Reading a nanobody's interface with a sensor of an ECF-type sigma factor

The starting design is a nanobody of 122 residues, modelled against a largely helical site on a Flavobacteriaceae protein, the sensor of an ECF-type sigma factor (possibly just one domain of it). Every structure and outcome here is a computer prediction that no experiment has tested.

Target sequence: MNKLLYIGMLAAMLMTSAVFYGQNKPDRNKLKALKVAFFTERLSLSAKEAEVFWPLYNEYEEKKESLREREKSEIYEKLKNAESISESEAQNLLQQYLELEEQQEELDNEYFNRIAKTITARKTLMMFRAEYEFRRQLIKRYSEKQSGRRN

Starting nanobody: QVQLVESGGGLVQAGGSLRLSCAASGSTFSDYAYGWYRQAPGKQRELVAAIVDPDTTRYADSVEGRSTISSDNAKNTVYLQLSSLKPEDTAVYYCRAYLLSSLFTDDEDDYWGQGTQVTVSS

Folding the sequences together gives this model.
């Protein structure tokens, strides 16, 4: 069998799978699964706790991402022209920024309180530590990747 | 899929400063960790600085205290600010993106830019 033909068929199958997924972000799903494994090690969640915690945590992460995307599109993109916008436009932009900041704080307050009622306040604080440690592991792993590959 | 384009290199006198830029395209910026590497003639490529998010950075000892890595999600761009430049900083500087989900595996899901030359004269 011609290797070029085989490779072409393999690529077509992978592209079809991506279309079926609706062009979702499969790399984010993999990263989420790694975070789940990392938190499971760190939080000692019971089966009952995990059953309620993960849907709640995932819902928080989704809403947090949505707010970050709004901040990027509504604030940071317009800040590229901050020197050239009118004072009236600047006041409106500042107010939008402050409202988005407040919404992010409200989201955190709501969800962290709900999580604490589900798994305890102690484990919620351990969750903050686990998130910090996970980010530190990511950058440690990046730093440890071989850089001598010449391709 | 990911394309990285470095810019901002050039000739600078010792003691000067430069800001290098790495523009990323071709996929979602936040799915990757980024770093700057450099390679001087006859030397191995070495890590200079890395960033996962604005609060999570790491620096090589050789540039600690005189370099800053940062990112701008709105521009899909990673920056390296170098100050107090020395002749030994002369190198080709490369941007590297690595897929975050692959950092815990042996997968080689990284991309490199073409490099930008930094030359520090005494």
């Amino acid at each position: 069998m011609n290797k070029l033909l085989y490779i072409g068929m393999l690529a077509a199958m992978l592209m079809t799978s991506a279309v079926f997924y609706g062009q979702n972000k499969p790399d984010r799903n993999k990263l989420k699964a790694l975070k789940v494994a990392f938190f499971t090690e760190r939080l000692s969640l019971s089966a009952k706790e995990a059953e309620v915690f993960w849907p709640l945590y995932n819902e928080y992460e989704e809403k947090k991402e949505s707010l970050r995307e709004r901040e990027k599109s509504e604030i940071y993109e317009k800040l590229k022209n901050a020197e050239s916008i009118s004072e009236s436009e600047a006041q409106n932009l500042l107010q939008q920024y402050l409202e988005l900041e407040e919404q992010q704080e409200e989201l955190d307050n709501e969800y962290f309180n709900r999580i604490a009622k589900t798994i305890t306040a102690r484990k919620t604080l351990m969750m903050f530590r686990a998130e910090y440690e996970f980010r530190r592991q990511l950058i440690k792993r990046y730093s440890e990747k071989q850089s001598g590959r010449r391709n | 899929q990911v394309q990285l384009v470095e810019s901002g290199g050039g000739l600078v006198q010792a003691g000067g400063s430069l800001r290098l830029s790495c523009a990323a395209s071709g996929s979602t910026f936040s799915d990757y960790a980024y770093g700057w590497y450099r390679q001087a003639p006859g030397k191995q490529r070495e890590l200079v600085a890395a960033i996962v998010d604005p609060d999570t950075t790491r620096y090589a000892d050789s540039v600690e205290g005189r370099s800053t890595i940062s990112s701008d999600n709105a521009k899909n761009t990673v920056y390296l600010q170098l100050s107090s430049l020395k002749p030994e900083d002369t190198a080709v500087y490369y941007c590297r993106a690595y897929l975050l989900s692959s950092l815990f595996t042996d997968d080689e899901d990284d991309y490199w830019g073409q490099g930008t030359q930094v030359t520090v004269s005494s």

Residues are numbered sequentially along each chain, without an antibody numbering scheme. The binder's Ala33, Gly35, Tyr37, Ala50, Arg96 and Tyr98 gather around target Tyr142. In CDR2, Val52, Thr56 and Arg58 lie against target Ile139, and Asp53 forms a salt bridge with target Arg135. In CDR3, Leu100, Leu103 and Phe104 cover a patch that includes target Leu31, Leu34 and Leu138, while Ser30 and Asp31 of CDR1 engage target Arg28.

Each candidate is built from the working design, the best so far, and compared with it. All mutations are in the binder.

Q: The first candidate changes Tyr34 to Phe and Gly35 to Val in CDR1, and Thr105 to Tyr in CDR3. How does it fare?

A: It suffers a large predicted loss, and the model cannot place it reliably. Tyr34 only grazes target Tyr142, but Gly35 and Thr105 make backbone hydrogen bonds to target Tyr142 and Lys145, respectively. A branched valine may crowd the spot where glycine admits the target's ring, though no single mutation can be blamed.

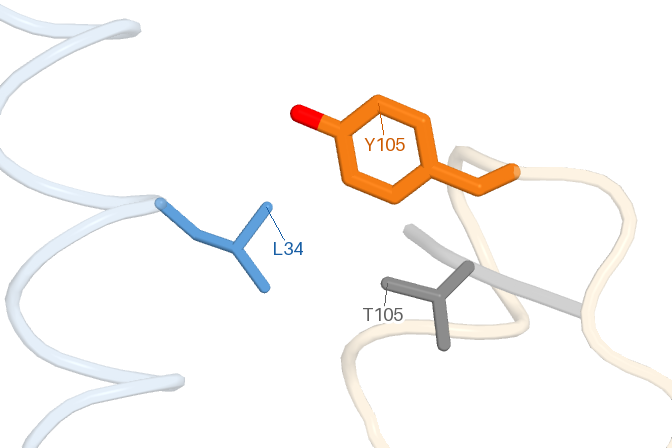
Thr105 to Tyr near target Leu34, with the old side chain gray, the new one orange and target residues blue. In every panel, a dashed line is a polar contact in that particular model; only those that persist from model to model count as bonds in the text.

Q: What follows from Tyr34 to Lys in CDR1, with Tyr98 to Phe and Glu108 to Asp in CDR3?

A: The prediction is essentially unchanged. Position 34 stays peripheral, and Asp108 only brushes target Arg149. Phe98 lies against target Tyr142 and Lys145 as the tyrosine does, suggesting that the ring matters more than its hydroxyl.

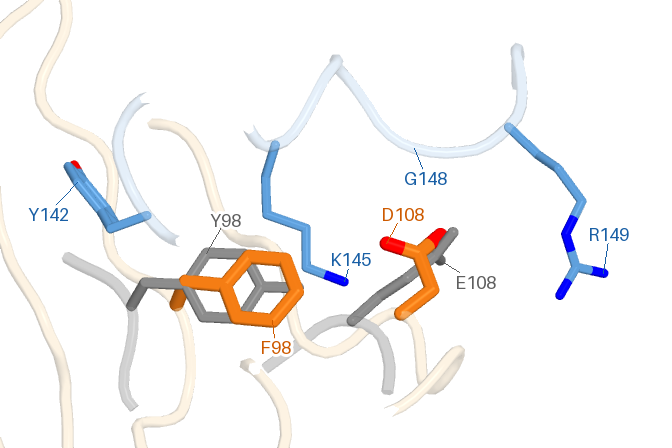
Tyr98 to Phe and Glu108 to Asp, with target Tyr142, Lys145, Gly148 and Arg149.

Q: And Glu108 to Asp alone?

A: Again there is no real change. Neither acid keeps a lasting contact with the target, so shortening the side chain presumably costs nothing. The starting sequence remains the working design.

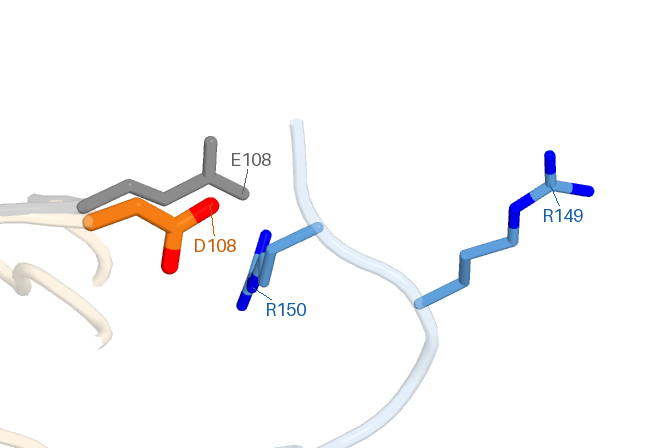
Glu108 to Asp, with target Arg149 and Arg150.

Q: What does Asp53 to Glu do in CDR2?

A: It brings a predicted gain. The salt bridge with target Arg135 fades to a glancing contact, but binder Val52 and Pro54 now rest against that arginine. Framework Asn73 gains a hydrogen bond to target Lys72, while binder Ser30 loses its bond to target Arg28. The longer acid may let the loop settle differently, since its own contacts do not explain the gain. Glu53 enters the working design.

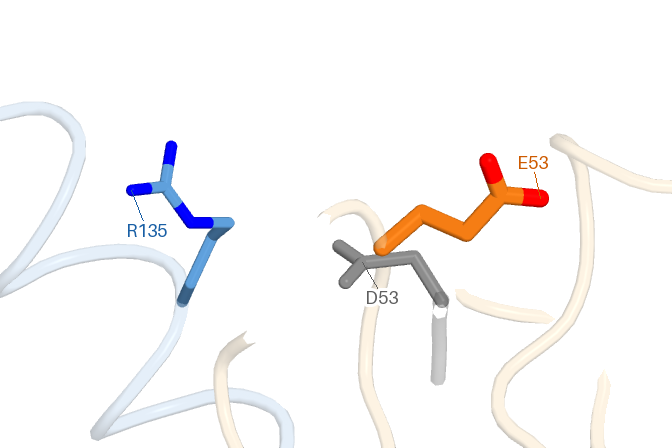
Asp53 to Glu beside target Arg135.

Q: How does the design respond to Arg96 to Asn at the base of CDR3?

A: It holds level. Arginine packs against target Tyr142 and hydrogen bonds with it and with the backbone of target Gln146. The shorter, neutral asparagine still bonds to both residues and keeps the packing. Neighbouring contacts are both gained and lost, and the positive charge appears dispensable. Arg96 stays.

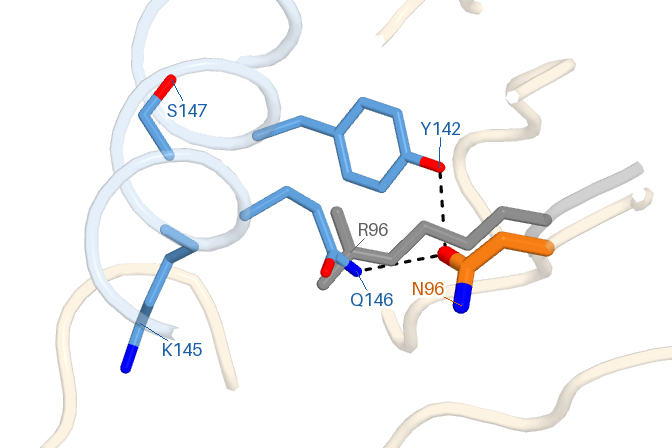
Arg96 to Asn, with target Tyr142, Lys145, Gln146 and Ser147.

Q: Next come Thr28 to Tyr in CDR1, Arg58 to Met in CDR2 and Phe104 to Tyr in CDR3. What is the result?

A: Neither a gain nor a loss is predicted. Tyr28 leans on target Arg28, and Met58 keeps the contact with target Ile139 while adding Ser143. Tyr104 preserves the ring's packing against target Leu34, Phe134, Leu138 and Arg141, and hydrogen bonds to target Gln137. These extra contacts bring no net advantage, and none of the mutations is kept.

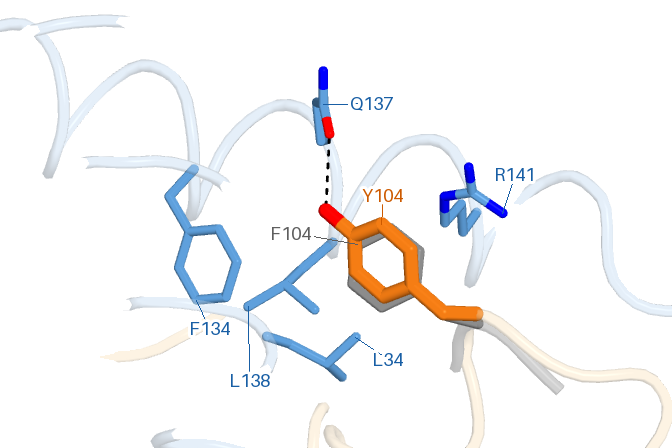
Phe104 to Tyr among target Leu34, Phe134, Gln137, Leu138 and Arg141.

Q: Suppose Arg58 to Tyr in CDR2 is combined with Tyr98 to Trp and Phe104 to Glu in CDR3. What happens?

A: The predicted loss is large, with no dependable binding pose. Glutamate puts a charge where a ring covers target Leu34, Phe134 and Leu138, which is plausibly costly. The bulky new rings could also clash near target Ile139 and Tyr142, so the cause remains open.

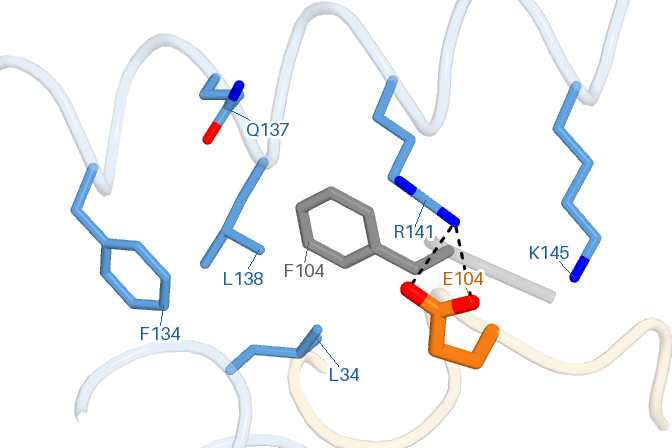
Phe104 to Glu, with target Leu34, Phe134, Gln137, Leu138, Arg141 and Lys145.

Q: What is the effect of Ser27 to Arg in CDR1?

A: The candidate comes out about even. Neither serine nor arginine holds a steady contact with the target, so the added charge seems to have no partner.

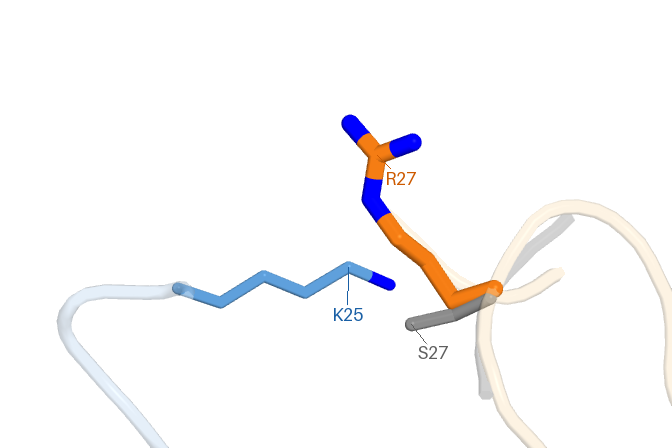
Ser27 to Arg, with target Lys25.

Q: What about Arg58 to Leu in CDR2?

A: This too leaves the prediction much as it is. Like methionine, leucine touches target Ile139 and Ser143. The arginine probably contributes through its hydrocarbon stem, which a nonpolar side chain can replace. The working design still carries only Asp53 to Glu.

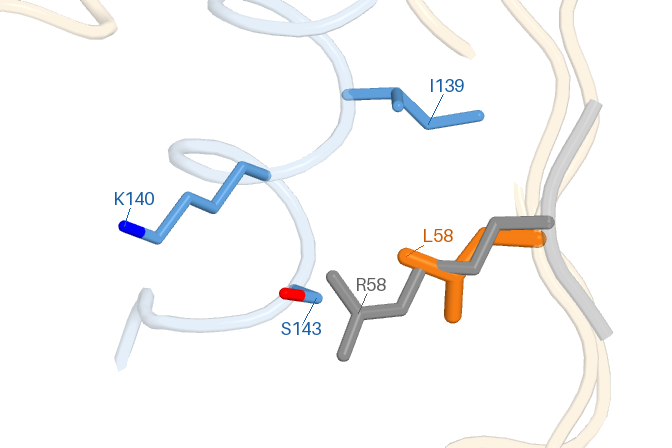
Arg58 to Leu, with target Ile139, Lys140 and Ser143.

Q: How does Thr105 to Pro play out in CDR3?

A: A predicted loss results. The backbone hydrogen bond from position 105 to target Lys145 disappears, and proline merely skims target Arg141. Proline has no amide hydrogen and restricts the backbone, either of which could disturb the loop. Binder Asp31 also moves near the like charge of target Asp27, and a new bond from binder Arg96 to the backbone of target Lys145 evidently does not compensate. Thr105 stays.

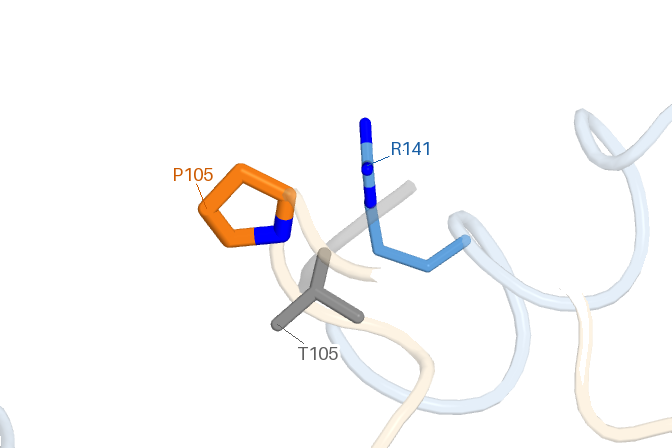
Thr105 to Pro near target Arg141.

Q: Where does Asp31 to Trp in CDR1, together with Val52 to Asp and Arg58 to Asn in CDR2, leave the design?

A: It takes a large predicted loss, and no trustworthy pose emerges. Tryptophan cannot make the salt bridge to target Arg28. Aspartate brings a charge to where valine meets target Leu138 and Ile139, and asparagine offers that isoleucine little nonpolar surface. Any of these could contribute.

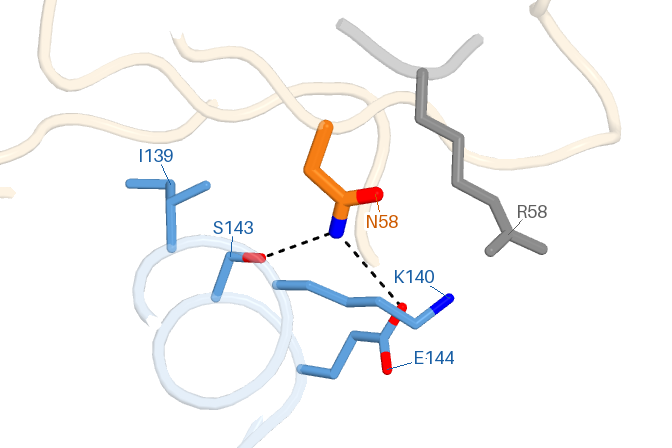
Arg58 to Asn, with target Ile139, Lys140, Ser143 and Glu144.

Q: Consider Ser30 to Arg in CDR1, Thr56 to Pro in CDR2 and Leu103 to Gly in CDR3. What is predicted?

A: The loss is large, and the binder's placement becomes uncertain. Glycine removes a side chain that spans target Leu138, Arg141, Tyr142 and Lys145. Proline may distort CDR2 where threonine bonds to target Arg135, and arginine replaces a serine bonded to target Glu65. The missing leucine is a reasonable suspect, but it is not tested alone.

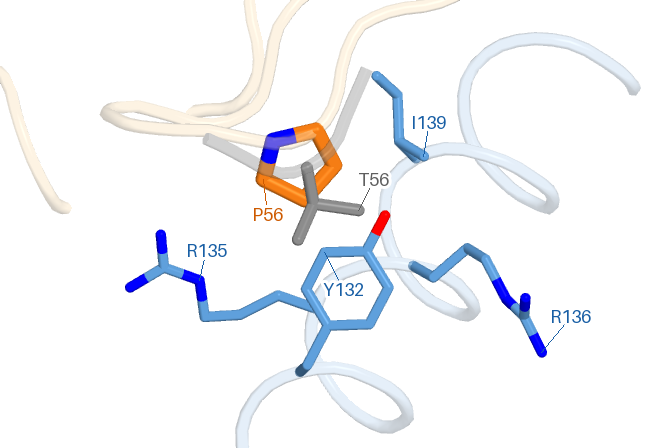
Thr56 to Pro, with target Tyr132, Arg135, Arg136 and Ile139.

Q: What comes of Thr56 to Val and Arg58 to Lys in CDR2, with Ser101 to Gly in CDR3?

A: Together they give a predicted gain. Valine, shaped like threonine but nonpolar, gives up the hydrogen bond to target Arg135, keeps the packing on target Arg135, Arg136 and Ile139, and adds Tyr132. Lys58 meets target Ile139 and Ser143, while Gly101 eases away from target Lys30. Binder Glu53 gains a salt bridge with target Arg68, and binder Asp31 packs against target Arg28, though close to target Asp27. Broader nonpolar contact may help, but the credit belongs to the set. All three join the working design.

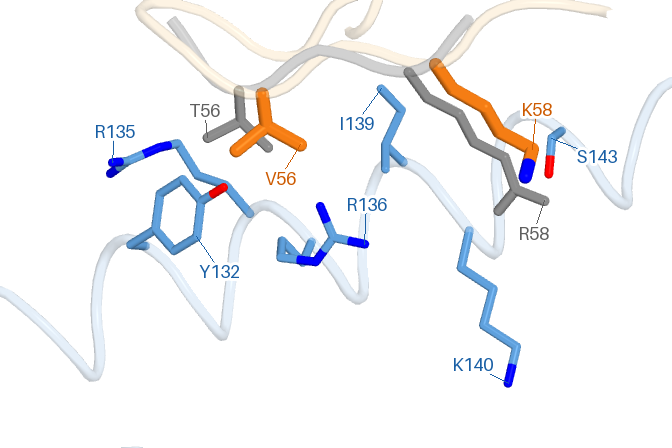
Thr56 to Val and Arg58 to Lys, with target Tyr132, Arg135, Arg136, Ile139, Lys140 and Ser143.

Q: What does Ser30 to Gly do in CDR1?

A: It makes no appreciable difference. The hydrogen bond to target Glu65 goes, as does the salt bridge between binder Glu53 and target Arg68, so neither appears essential. Ser30 is retained.

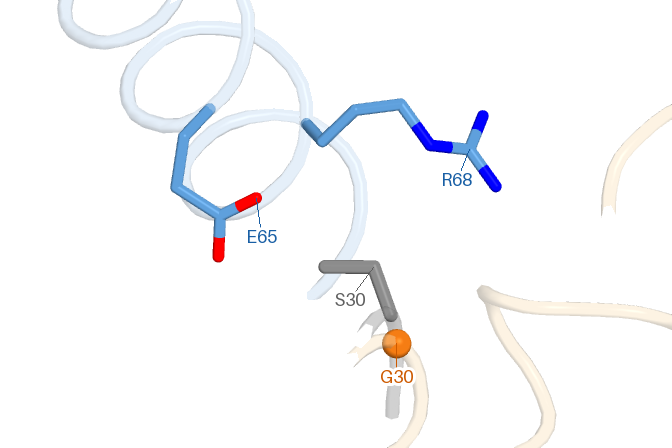
Ser30 to Gly, with target Glu65 and Arg68.

Q: How does the design take Ala50 to Ile in CDR2, with Leu100 to Tyr and Phe104 to Trp in CDR3?

A: The outcome is a large predicted loss. The binder shifts, and its Gly35 loses the backbone hydrogen bond to target Tyr142. Ile50 and Tyr100 keep their predecessors' partners, but Trp104 leaves target Gln137, Leu138 and Arg141, touching Lys30 and Leu34 instead. Binder Asp110 gains a salt bridge with target Lys145, which binder Arg96 also approaches with a like charge. Three enlargements at once probably overfill a close fit.

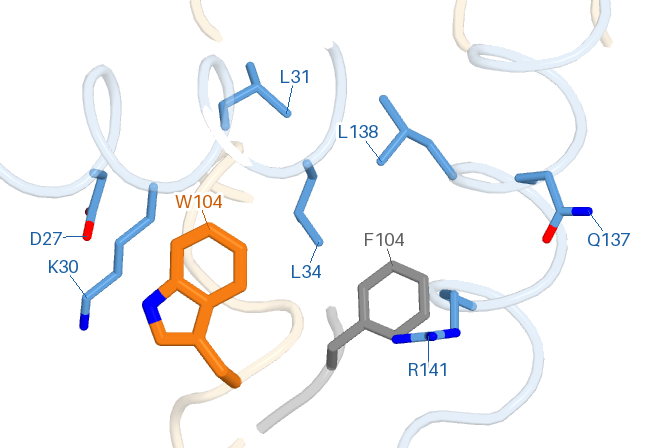
Phe104 to Trp, with target Asp27, Lys30, Leu31, Leu34, Gln137, Leu138 and Arg141.

The best design overall carries Asp53 to Glu, Thr56 to Val, Arg58 to Lys and Ser101 to Gly. It shows a predicted gain over the start, and its interface is modelled with confidence.

Final nanobody: QVQLVESGGGLVQAGGSLRLSCAASGSTFSDYAYGWYRQAPGKQRELVAAIVEPDVTKYADSVEGRSTISSDNAKNTVYLQLSSLKPEDTAVYYCRAYLLGSLFTDDEDDYWGQGTQVTVSS

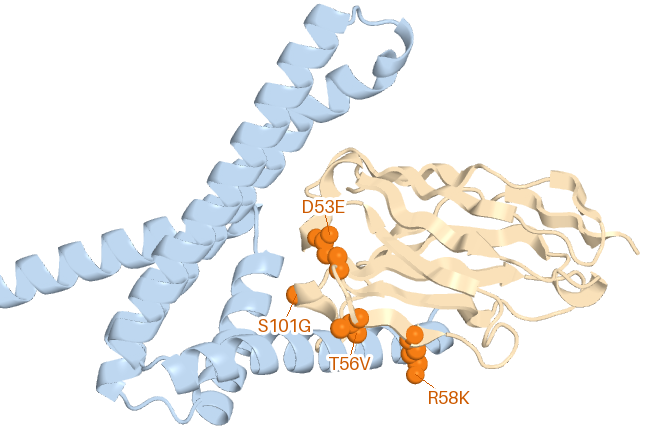
The final complex, with the target pale blue, the binder pale orange and side chains that differ from the start as orange spheres.

The predictions favor a close fit around target Tyr142, with small residues at binder positions 35 and 50, Tyr or Phe at 98, and a hydrogen-bonding residue such as Arg or Asn at 96. Over the target's leucine patch, they favor binder Leu100, Leu103 and Phe or Tyr at 104, followed by Thr105 with its backbone bond to target Lys145. Along the target helix from Tyr132 to Ile139, they favor binder Val52, Glu53 and Val56, with Lys58 and Gly101 accompanying the last of these; position 58 also accepts Arg, Leu or Met. Binder positions 27 and 108 appear to offer little.

The predictions disfavor proline at binder position 105. Less certainly, because the evidence comes from combined mutations, they argue against acids at 52 or 104, removing the side chain of Leu103, and adding bulk at the tightly fitted positions.